# Minibinder variants against acyl-CoA thioesterase

Target, acyl-CoA thioesterase: MNGYPQWDQRDLTELLSLEPVTENSWRSYVCDANIHGQVFVGQLLGQALWAPAQTCHGRCPASLQVTFLNRAAPQQSVEFSVDTLRDGHRLSRRLIHGVQGDGLILSANASFQVAQAEAPPRPARPRQIPPPESLPTLPQACAQDLRQSRHLQLRCSKAPLLDIRPVPCSEGQASVDYWMRLVPPLAGEGVLHHAALAYMSCSWLPAELLSQPGTDVPELHWQISTLNHSLWFHSQTLNTNDWLLFASEAVVSHGGRSLIRTHIYQSNGRLLASMAQDLLAVARTS

Starting minibinder, 88 residues: SSFNIYRFFSSDTSDEAQRRKLSREIAEFIRERMEEEPGGSEEARELLRQILEIASSGSVDESDLEEIRELWREYFRARQEDFARRRQ

Co-folded model of the target and the binder:
Amino acid sequence: MNGYPQWDQRDLTELLSLEPVTENSWRSYVCDANIHGQVFVGQLLGQALWAPAQTCHGRCPASLQVTFLNRAAPQQSVEFSVDTLRDGHRLSRRLIHGVQGDGLILSANASFQVAQAEAPPRPARPRQIPPPESLPTLPQACAQDLRQSRHLQLRCSKAPLLDIRPVPCSEGQASVDYWMRLVPPLAGEGVLHHAALAYMSCSWLPAELLSQPGTDVPELHWQISTLNHSLWFHSQTLNTNDWLLFASEAVVSHGGRSLIRTHIYQSNGRLLASMAQDLLAVARTS
Amino acid sequence: SSFNIYRFFSSDTSDEAQRRKLSREIAEFIRERMEEEPGGSEEARELLRQILEIASSGSVDESDLEEIRELWREYFRARQEDFARRRQ
Repeated sequence: MNGYPQWDQRDLTELLSLEPVTENSWRSYVCDANIHGQVFVGQLLGQALWAPAQTCHGRCPASLQVTFLNRAAPQQSVEFSVDTLRDGHRLSRRLIHGVQGDGLILSANASFQVAQAEAPPRPARPRQIPPPESLPTLPQACAQDLRQSRHLQLRCSKAPLLDIRPVPCSEGQASVDYWMRLVPPLAGEGVLHHAALAYMSCSWLPAELLSQPGTDVPELHWQISTLNHSLWFHSQTLNTNDWLLFASEAVVSHGGRSLIRTHIYQSNGRLLASMAQDLLAVARTS
Repeated sequence: SSFNIYRFFSSDTSDEAQRRKLSREIAEFIRERMEEEPGGSEEARELLRQILEIASSGSVDESDLEEIRELWREYFRARQEDFARRRQ
């Protein structure tokens, strides 16, 4: 009768660290539910990385690819099972299933690699990026519209946990840039920062990049469903307590479908991660 | 009995009756957990005993809940290490 406990947003470690059930399975014990009464996809992404990391004996995350099959209900825990596909000299490969009862919520693949020296910087983020301290927070930037837009309310619901600072776009700029950091600092090491980045990676979707489901659906009557979410980590020492620059662009955005590609940079210009999101705008019936 | 301990961490502790209820409920939860996994490592068992000692005081206030919350995180770490040893 009583619901599954809602996460109080005080400590992301508590959300992302799962209760071990067997040698190869874990379950959530707290829920980050969104305003639509569904488990936030960022929780599931972070947990889908954290669980297999427990089987990889000090190897660092290299990639995560998730297919979402059903929305997770906040009233039940999500159980993550992990299968070892391969343990090679350089790479470990894992298959992850996230379930609630008999329902498959997600299927994922993760790769972990031996420790390596940091990769050299990649071609950079857009020039002349204002420092994050000079920019308003997302709630401040949206204050005039916030009460009238459910989309903005959803996206601002993680403040102040996630400090998001939208960067004004230059004329003709293809990317939409924003700074993000985790405000209560994570004290942990190892995979926790990579799992936190996975959590953060679906926390903001600039409206400019999205396609609506159709011209006859009112703007406030649709929501975004993630079909696939892929992350590639280029740094083994990334730190989510630092300001991270997200540079997002729509590869295709039409007919309610969007493929969004994002590169994630340290403030010094080092490329830390890349991601792709396959998104569907769905009309809300209630 | 089926309650997740995390539910207790946001409880209202301003009322003495609530603090006594929390003491009983958390202690019962911990005793059940100790019975379910008697073969855990000494570290994991000691962490549960520490939580039980706090919960069995008769009254659990906000500072007690914060301490239990910290110990529970350590218990999860110890449990994960126990399972990691079984995998090797």

All structures and outcomes here were computed, and none was tested by experiment.

## Charged contacts on helices 2 and 4

The first variant swapped the binder's Arg33 to Glu and Gln88 to Leu. Arg33, on helix 2, had formed a salt bridge with the target's Glu19 while lying near its Arg27; Gln88, at the C-terminus, had no lasting contact. With these swaps, predicted affinity fell sharply. Neither new residue engaged the target, and the binder's Asn4 lost its packing against target Pro5. Facing Glu19 with another acid probably did the damage, though the swaps were not tested apart.

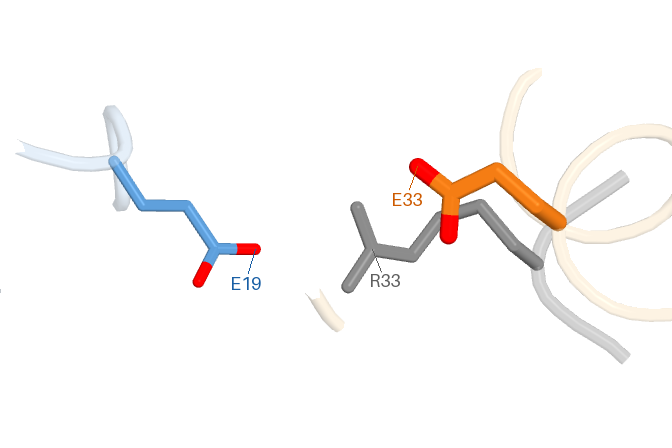
Arg33 to Glu beside target Glu19, with the old side chain gray, the new one orange and the target blue. Throughout, dashed lines are the polar contacts of just the one model drawn; a bond that most other predictions lack is treated as absent in the text.

The starting design remained the parent for Arg69 to Lys and Phe83 to Ile, both on helix 4. Arg69 had bridged to the target's Asp8 and Glu14 and lain against Arg10, while Phe83 had covered the target from Pro20 to Glu23. The prediction flagged a large affinity loss. No reliable binding pose emerged. Lysine keeps the charge but may not span two acids as arginine can, and isoleucine lacks a broad, flat face.

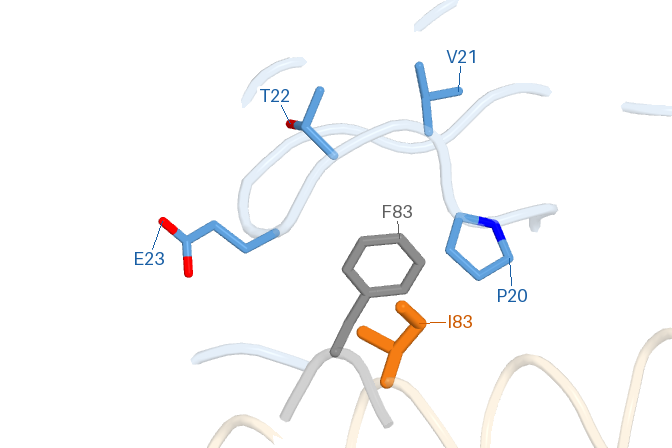
Phe83 to Ile, with target Pro20, Val21, Thr22 and Glu23.

Arg69 to Leu came next, with Arg87 to Lys. Arg69 had paired with target Asp8 and Glu14; Arg87, late in helix 4, had hydrogen-bonded to the backbone of target Glu23 and Gln54 and rested on Thr55. These swaps were expected to weaken the complex greatly. The binder could not be placed with confidence. Leucine cannot form salt bridges, and lysine may be less able to reach separate backbone groups.

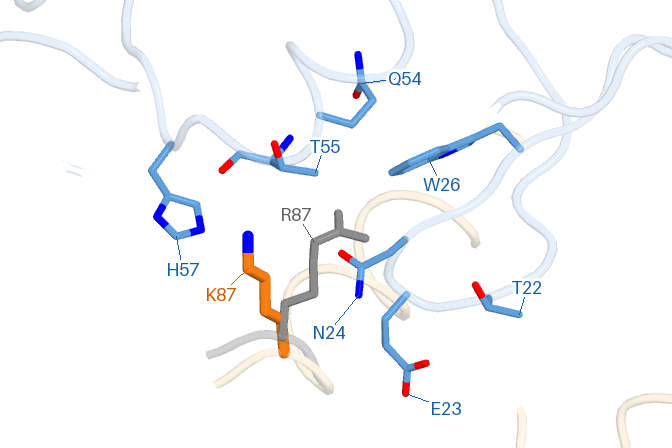
Arg87 to Lys, overlaid on the parent's pose, among target residues including Glu23, Trp26, Gln54 and Thr55.

Another variant combined Arg69 to Tyr with Arg86 to Tyr, replacing the partner of target Asp8 and Glu14 and a helix 4 residue that had leaned on target Glu23. The forecast was much weaker binding. The pose was again uncertain. Both swaps removed positive charge beside target acids, a plausible cause.

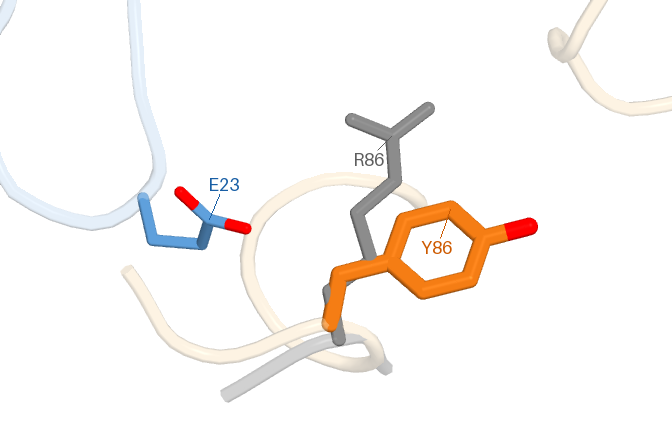
Arg86 to Tyr, overlaid on the parent's pose, beside target Glu23.

## The target's N-terminal loop and the stretch around Pro20

Arg7 to Met was paired with Arg73 to Asn. On helix 1, Arg7 had hydrogen-bonded to the backbone of target Gly3 and touched Pro5; on helix 4, Arg73 had formed salt bridges with target Asp11 and Glu14. Modelled affinity dropped. Met7 lay against the target's Met1, Gly3 and Pro5 without a hydrogen bond, and Asn73 hydrogen-bonded to Glu14 but no longer reached Asp11. The added packing apparently did not repay the lost polar interactions.

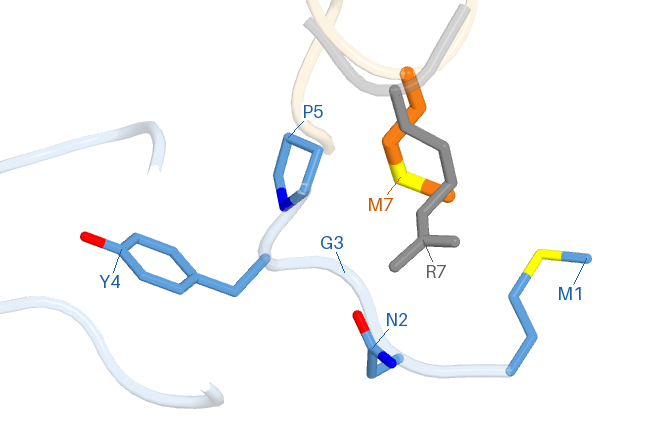
Arg7 to Met, with the target's Met1 through Pro5.

The next swaps were Tyr6 to Phe and Gln80 to Met. Tyr6, on helix 1, had nestled among target Pro5, Trp7, Tyr29 and Val30, hydrogen-bonding to the side chain and backbone of Asp8. Gln80, on helix 4, had hydrogen-bonded to target Trp26 and touched Gln54. This pair was flagged for a steep loss of predicted affinity. It gave no dependable pose. Each swap roughly kept the shape but removed a polar group, suggesting that those hydrogen bonds mattered at one or both sites.

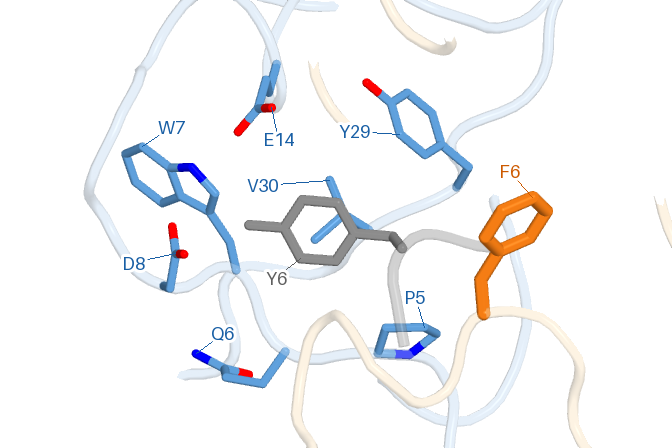
Tyr6 to Phe, overlaid on the parent's pose, with target residues including Pro5, Trp7, Asp8, Tyr29 and Val30.

Gln80 to Asn and Phe83 to Lys altered the binder's hydrogen bond to target Trp26 and its cover over target Pro20 to Glu23. A far weaker complex was expected. The binder's position was unresolved. The shorter asparagine may fall short of Trp26, and a charged lysine is probably a poor match for proline and valine.

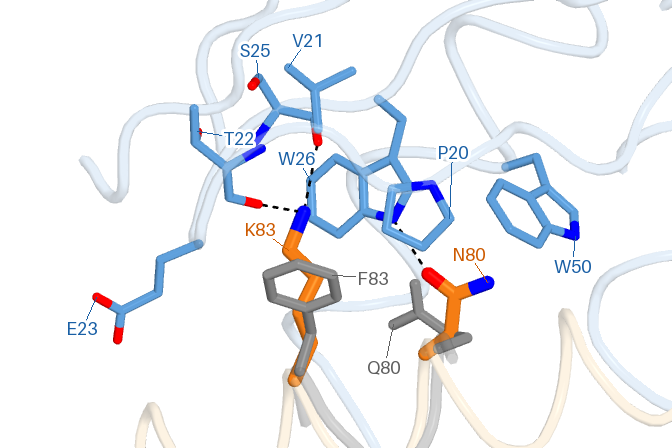
Phe83 to Lys and Gln80 to Asn, with target residues including Pro20 through Glu23, Trp26 and Trp50.

Arg7 to Leu was tried with Phe76 to Tyr. Arg7 had contacted target Gly3 and Pro5, and Phe76, midway along helix 4, had sat against target Leu18, Glu19 and Tyr29. The computed outlook was much poorer binding. No trustworthy pose was found. Leucine cannot keep the hydrogen bond to Gly3, and tyrosine's hydroxyl may have crowded its site, but either swap could have been responsible.

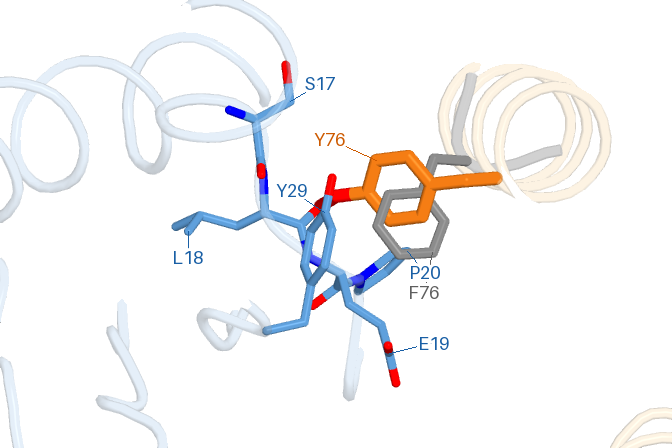
Phe76 to Tyr, with target Ser17 through Pro20 and Tyr29.

Arg7 to Met returned alongside Phe83 to Leu, changing the contacts with target Gly3 and Pro5 and with target Pro20 to Glu23. Predicted affinity fell a long way. Met7 touched only Pro5, and Leu83 kept Pro20, Thr22 and Glu23 but lost Val21. As with isoleucine and lysine, the result suggested that this stretch suits an aromatic ring, although position 83 was never changed alone.

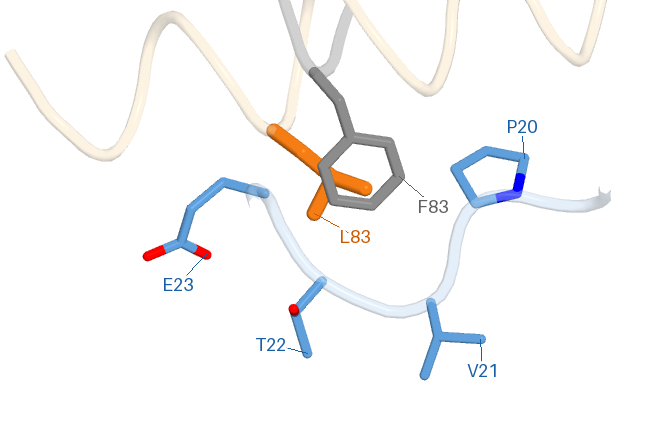
Phe83 to Leu, with target Pro20, Val21, Thr22 and Glu23.

## The binder's face toward Glu14, Glu19 and Tyr29

Still on the starting design, a variant swapped Phe76 to Met and Arg86 to Lys. Phe76 had touched target Leu18, Glu19 and Tyr29, and Arg86 had touched target Glu23. The prediction flagged an affinity gain, and this variant became the parent. Met76 kept Glu19 and Tyr29 but not Leu18, while Lys86 stayed against Glu23 with its charge preserved. A flexible methionine may fit here more easily than either aromatic ring, but the contacts did not explain the gain.

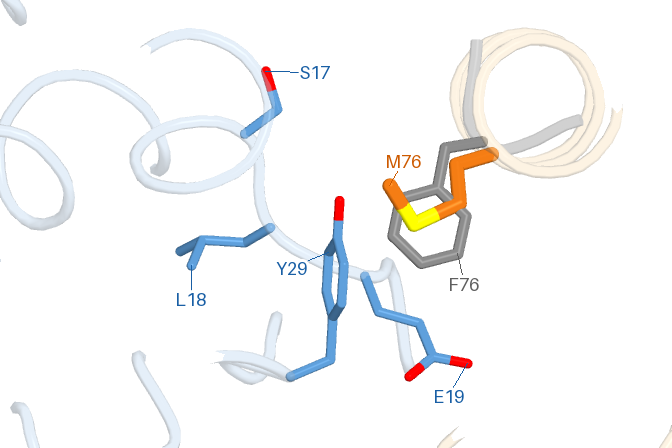
Phe76 to Met, with target Ser17, Leu18, Glu19 and Tyr29.

The new parent received Arg69 to Glu and Ala84 to Arg. Arg69 had retained its salt bridges with target Asp8 and Glu14, and Ala84, on helix 4, had only grazed target His57. These swaps were expected to weaken the complex severely. No convincing pose remained. Glutamate would likely repel both target acids, and the bulk added at 84 may have contributed. Lysine, leucine, tyrosine and glutamate at 69 had all accompanied large predicted losses, pointing to a need for arginine itself.

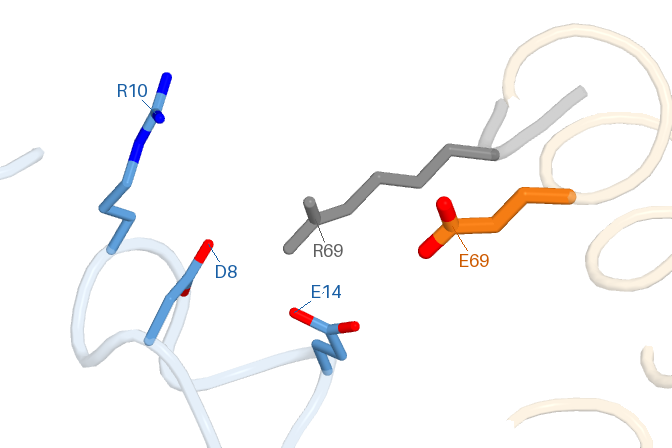
Arg69 to Glu, with target Asp8, Arg10 and Glu14.

Ser10 to Asn and Trp72 to Phe followed on the same parent. Ser10, in the loop after helix 1, had made no persistent contact, and Trp72, on helix 4, had just brushed target Glu19. The forecast was stronger binding, so both swaps were carried into a new parent. Asn10 touched and hydrogen-bonded to target Asp8, and Phe72 settled against target Tyr29. Elsewhere, the binder's Arg87 gained contact with target Trp26, its Arg69 and Arg73 drew closer to target Arg10, and its Asn4 let go of target Tyr29. The longer amide and the smaller ring each found a partner, so either or both may have helped.

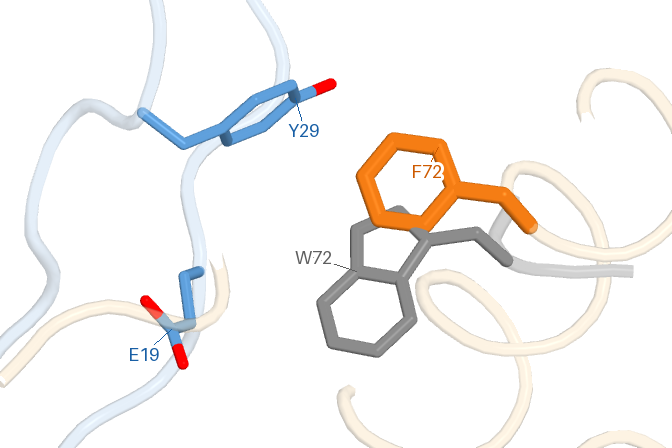
Trp72 to Phe, with target Glu19 and Tyr29.

That parent was given Tyr6 to Gln and Arg73 to His. Tyr6 had hydrogen-bonded to target Asp8 amid Pro5, Trp7, Glu14, Tyr29 and Val30, and Arg73 had bridged to target Asp11 and Glu14. Computed affinity declined. Gln6 still touched Trp7, Asp8 and Val30, but lost Pro5, Tyr29 and the hydrogen bonds to Asp8. Both new residues hydrogen-bonded to Glu14, and His73 touched Tyr29 but formed no salt bridge. The binder's Ile5 picked up target Tyr29 and its Glu36 paired with target Arg27, apparently too little to offset the lost ring and charge.

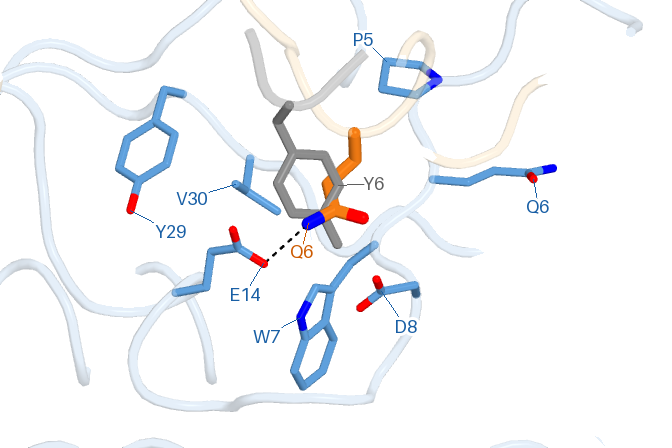
Tyr6 to Gln, with target Pro5 through Asp8, Glu14, Tyr29 and Val30.

Arg73 to His was also combined with Tyr75 to Trp. Arg73 had paired with target Asp11 and Glu14, whereas Tyr75, on the same helix, had no stable target contact. The flag was for a large predicted affinity loss. The pose could not be settled. Mostly neutral histidine probably gave up the salt bridges, as before. Tryptophan may have disturbed the binder's own packing, but the contacts did not explain the greater loss.

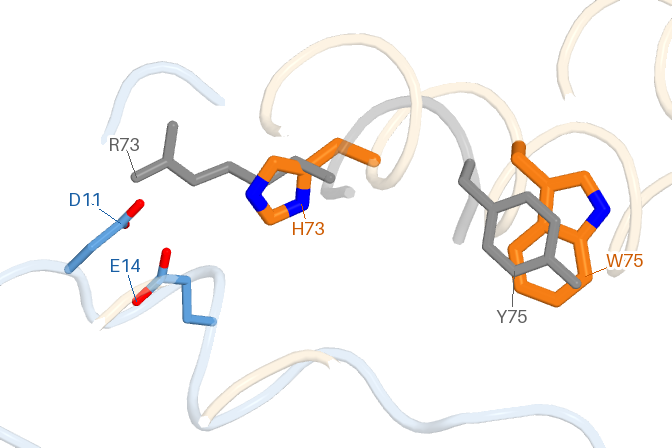
Arg73 to His and Tyr75 to Trp, with target Asp11 and Glu14.

## The whole interface

The best design carried Ser10 to Asn, Trp72 to Phe, Phe76 to Met and Arg86 to Lys. It was predicted to bind far better than the start, with a confidently modelled interface.

Final sequence: SSFNIYRFFNSDTSDEAQRRKLSREIAEFIRERMEEEPGGSEEARELLRQILEIASSGSVDESDLEEIRELFREYMRARQEDFARKRQ

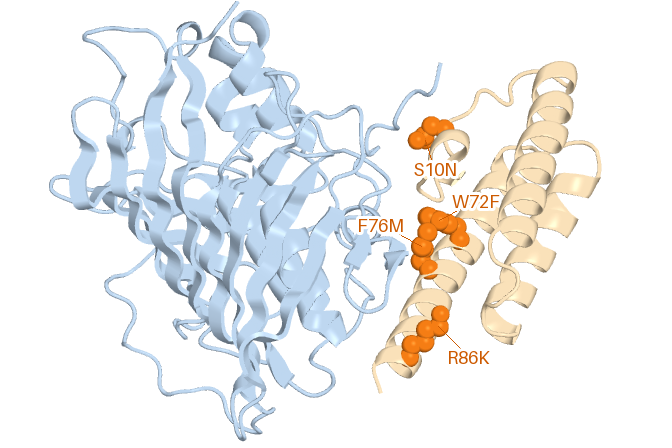
The final complex, with the target pale blue, the binder pale orange and side chains that differ from the start as orange spheres.

Every variant changed two residues, so preferences at single positions remained inferences. The predictions favored arginines at binder positions 69 and 73 against the target's Asp8, Asp11 and Glu14, and at 33 against Glu19. They favored Tyr6, with both ring and hydroxyl, beside target Trp7 and Asp8, and Phe83 across target Pro20 to Glu23. Arg7, Gln80 and Arg87 were best left in place. The predicted gains came with a small amide at 10, a phenyl ring at 72, a flexible nonpolar chain at 76 and a retained positive charge at 86. The predictions argued against acids facing the target's acids, replacing the salt-bridging arginines even with lysine, and giving up the rings at 6 and 83.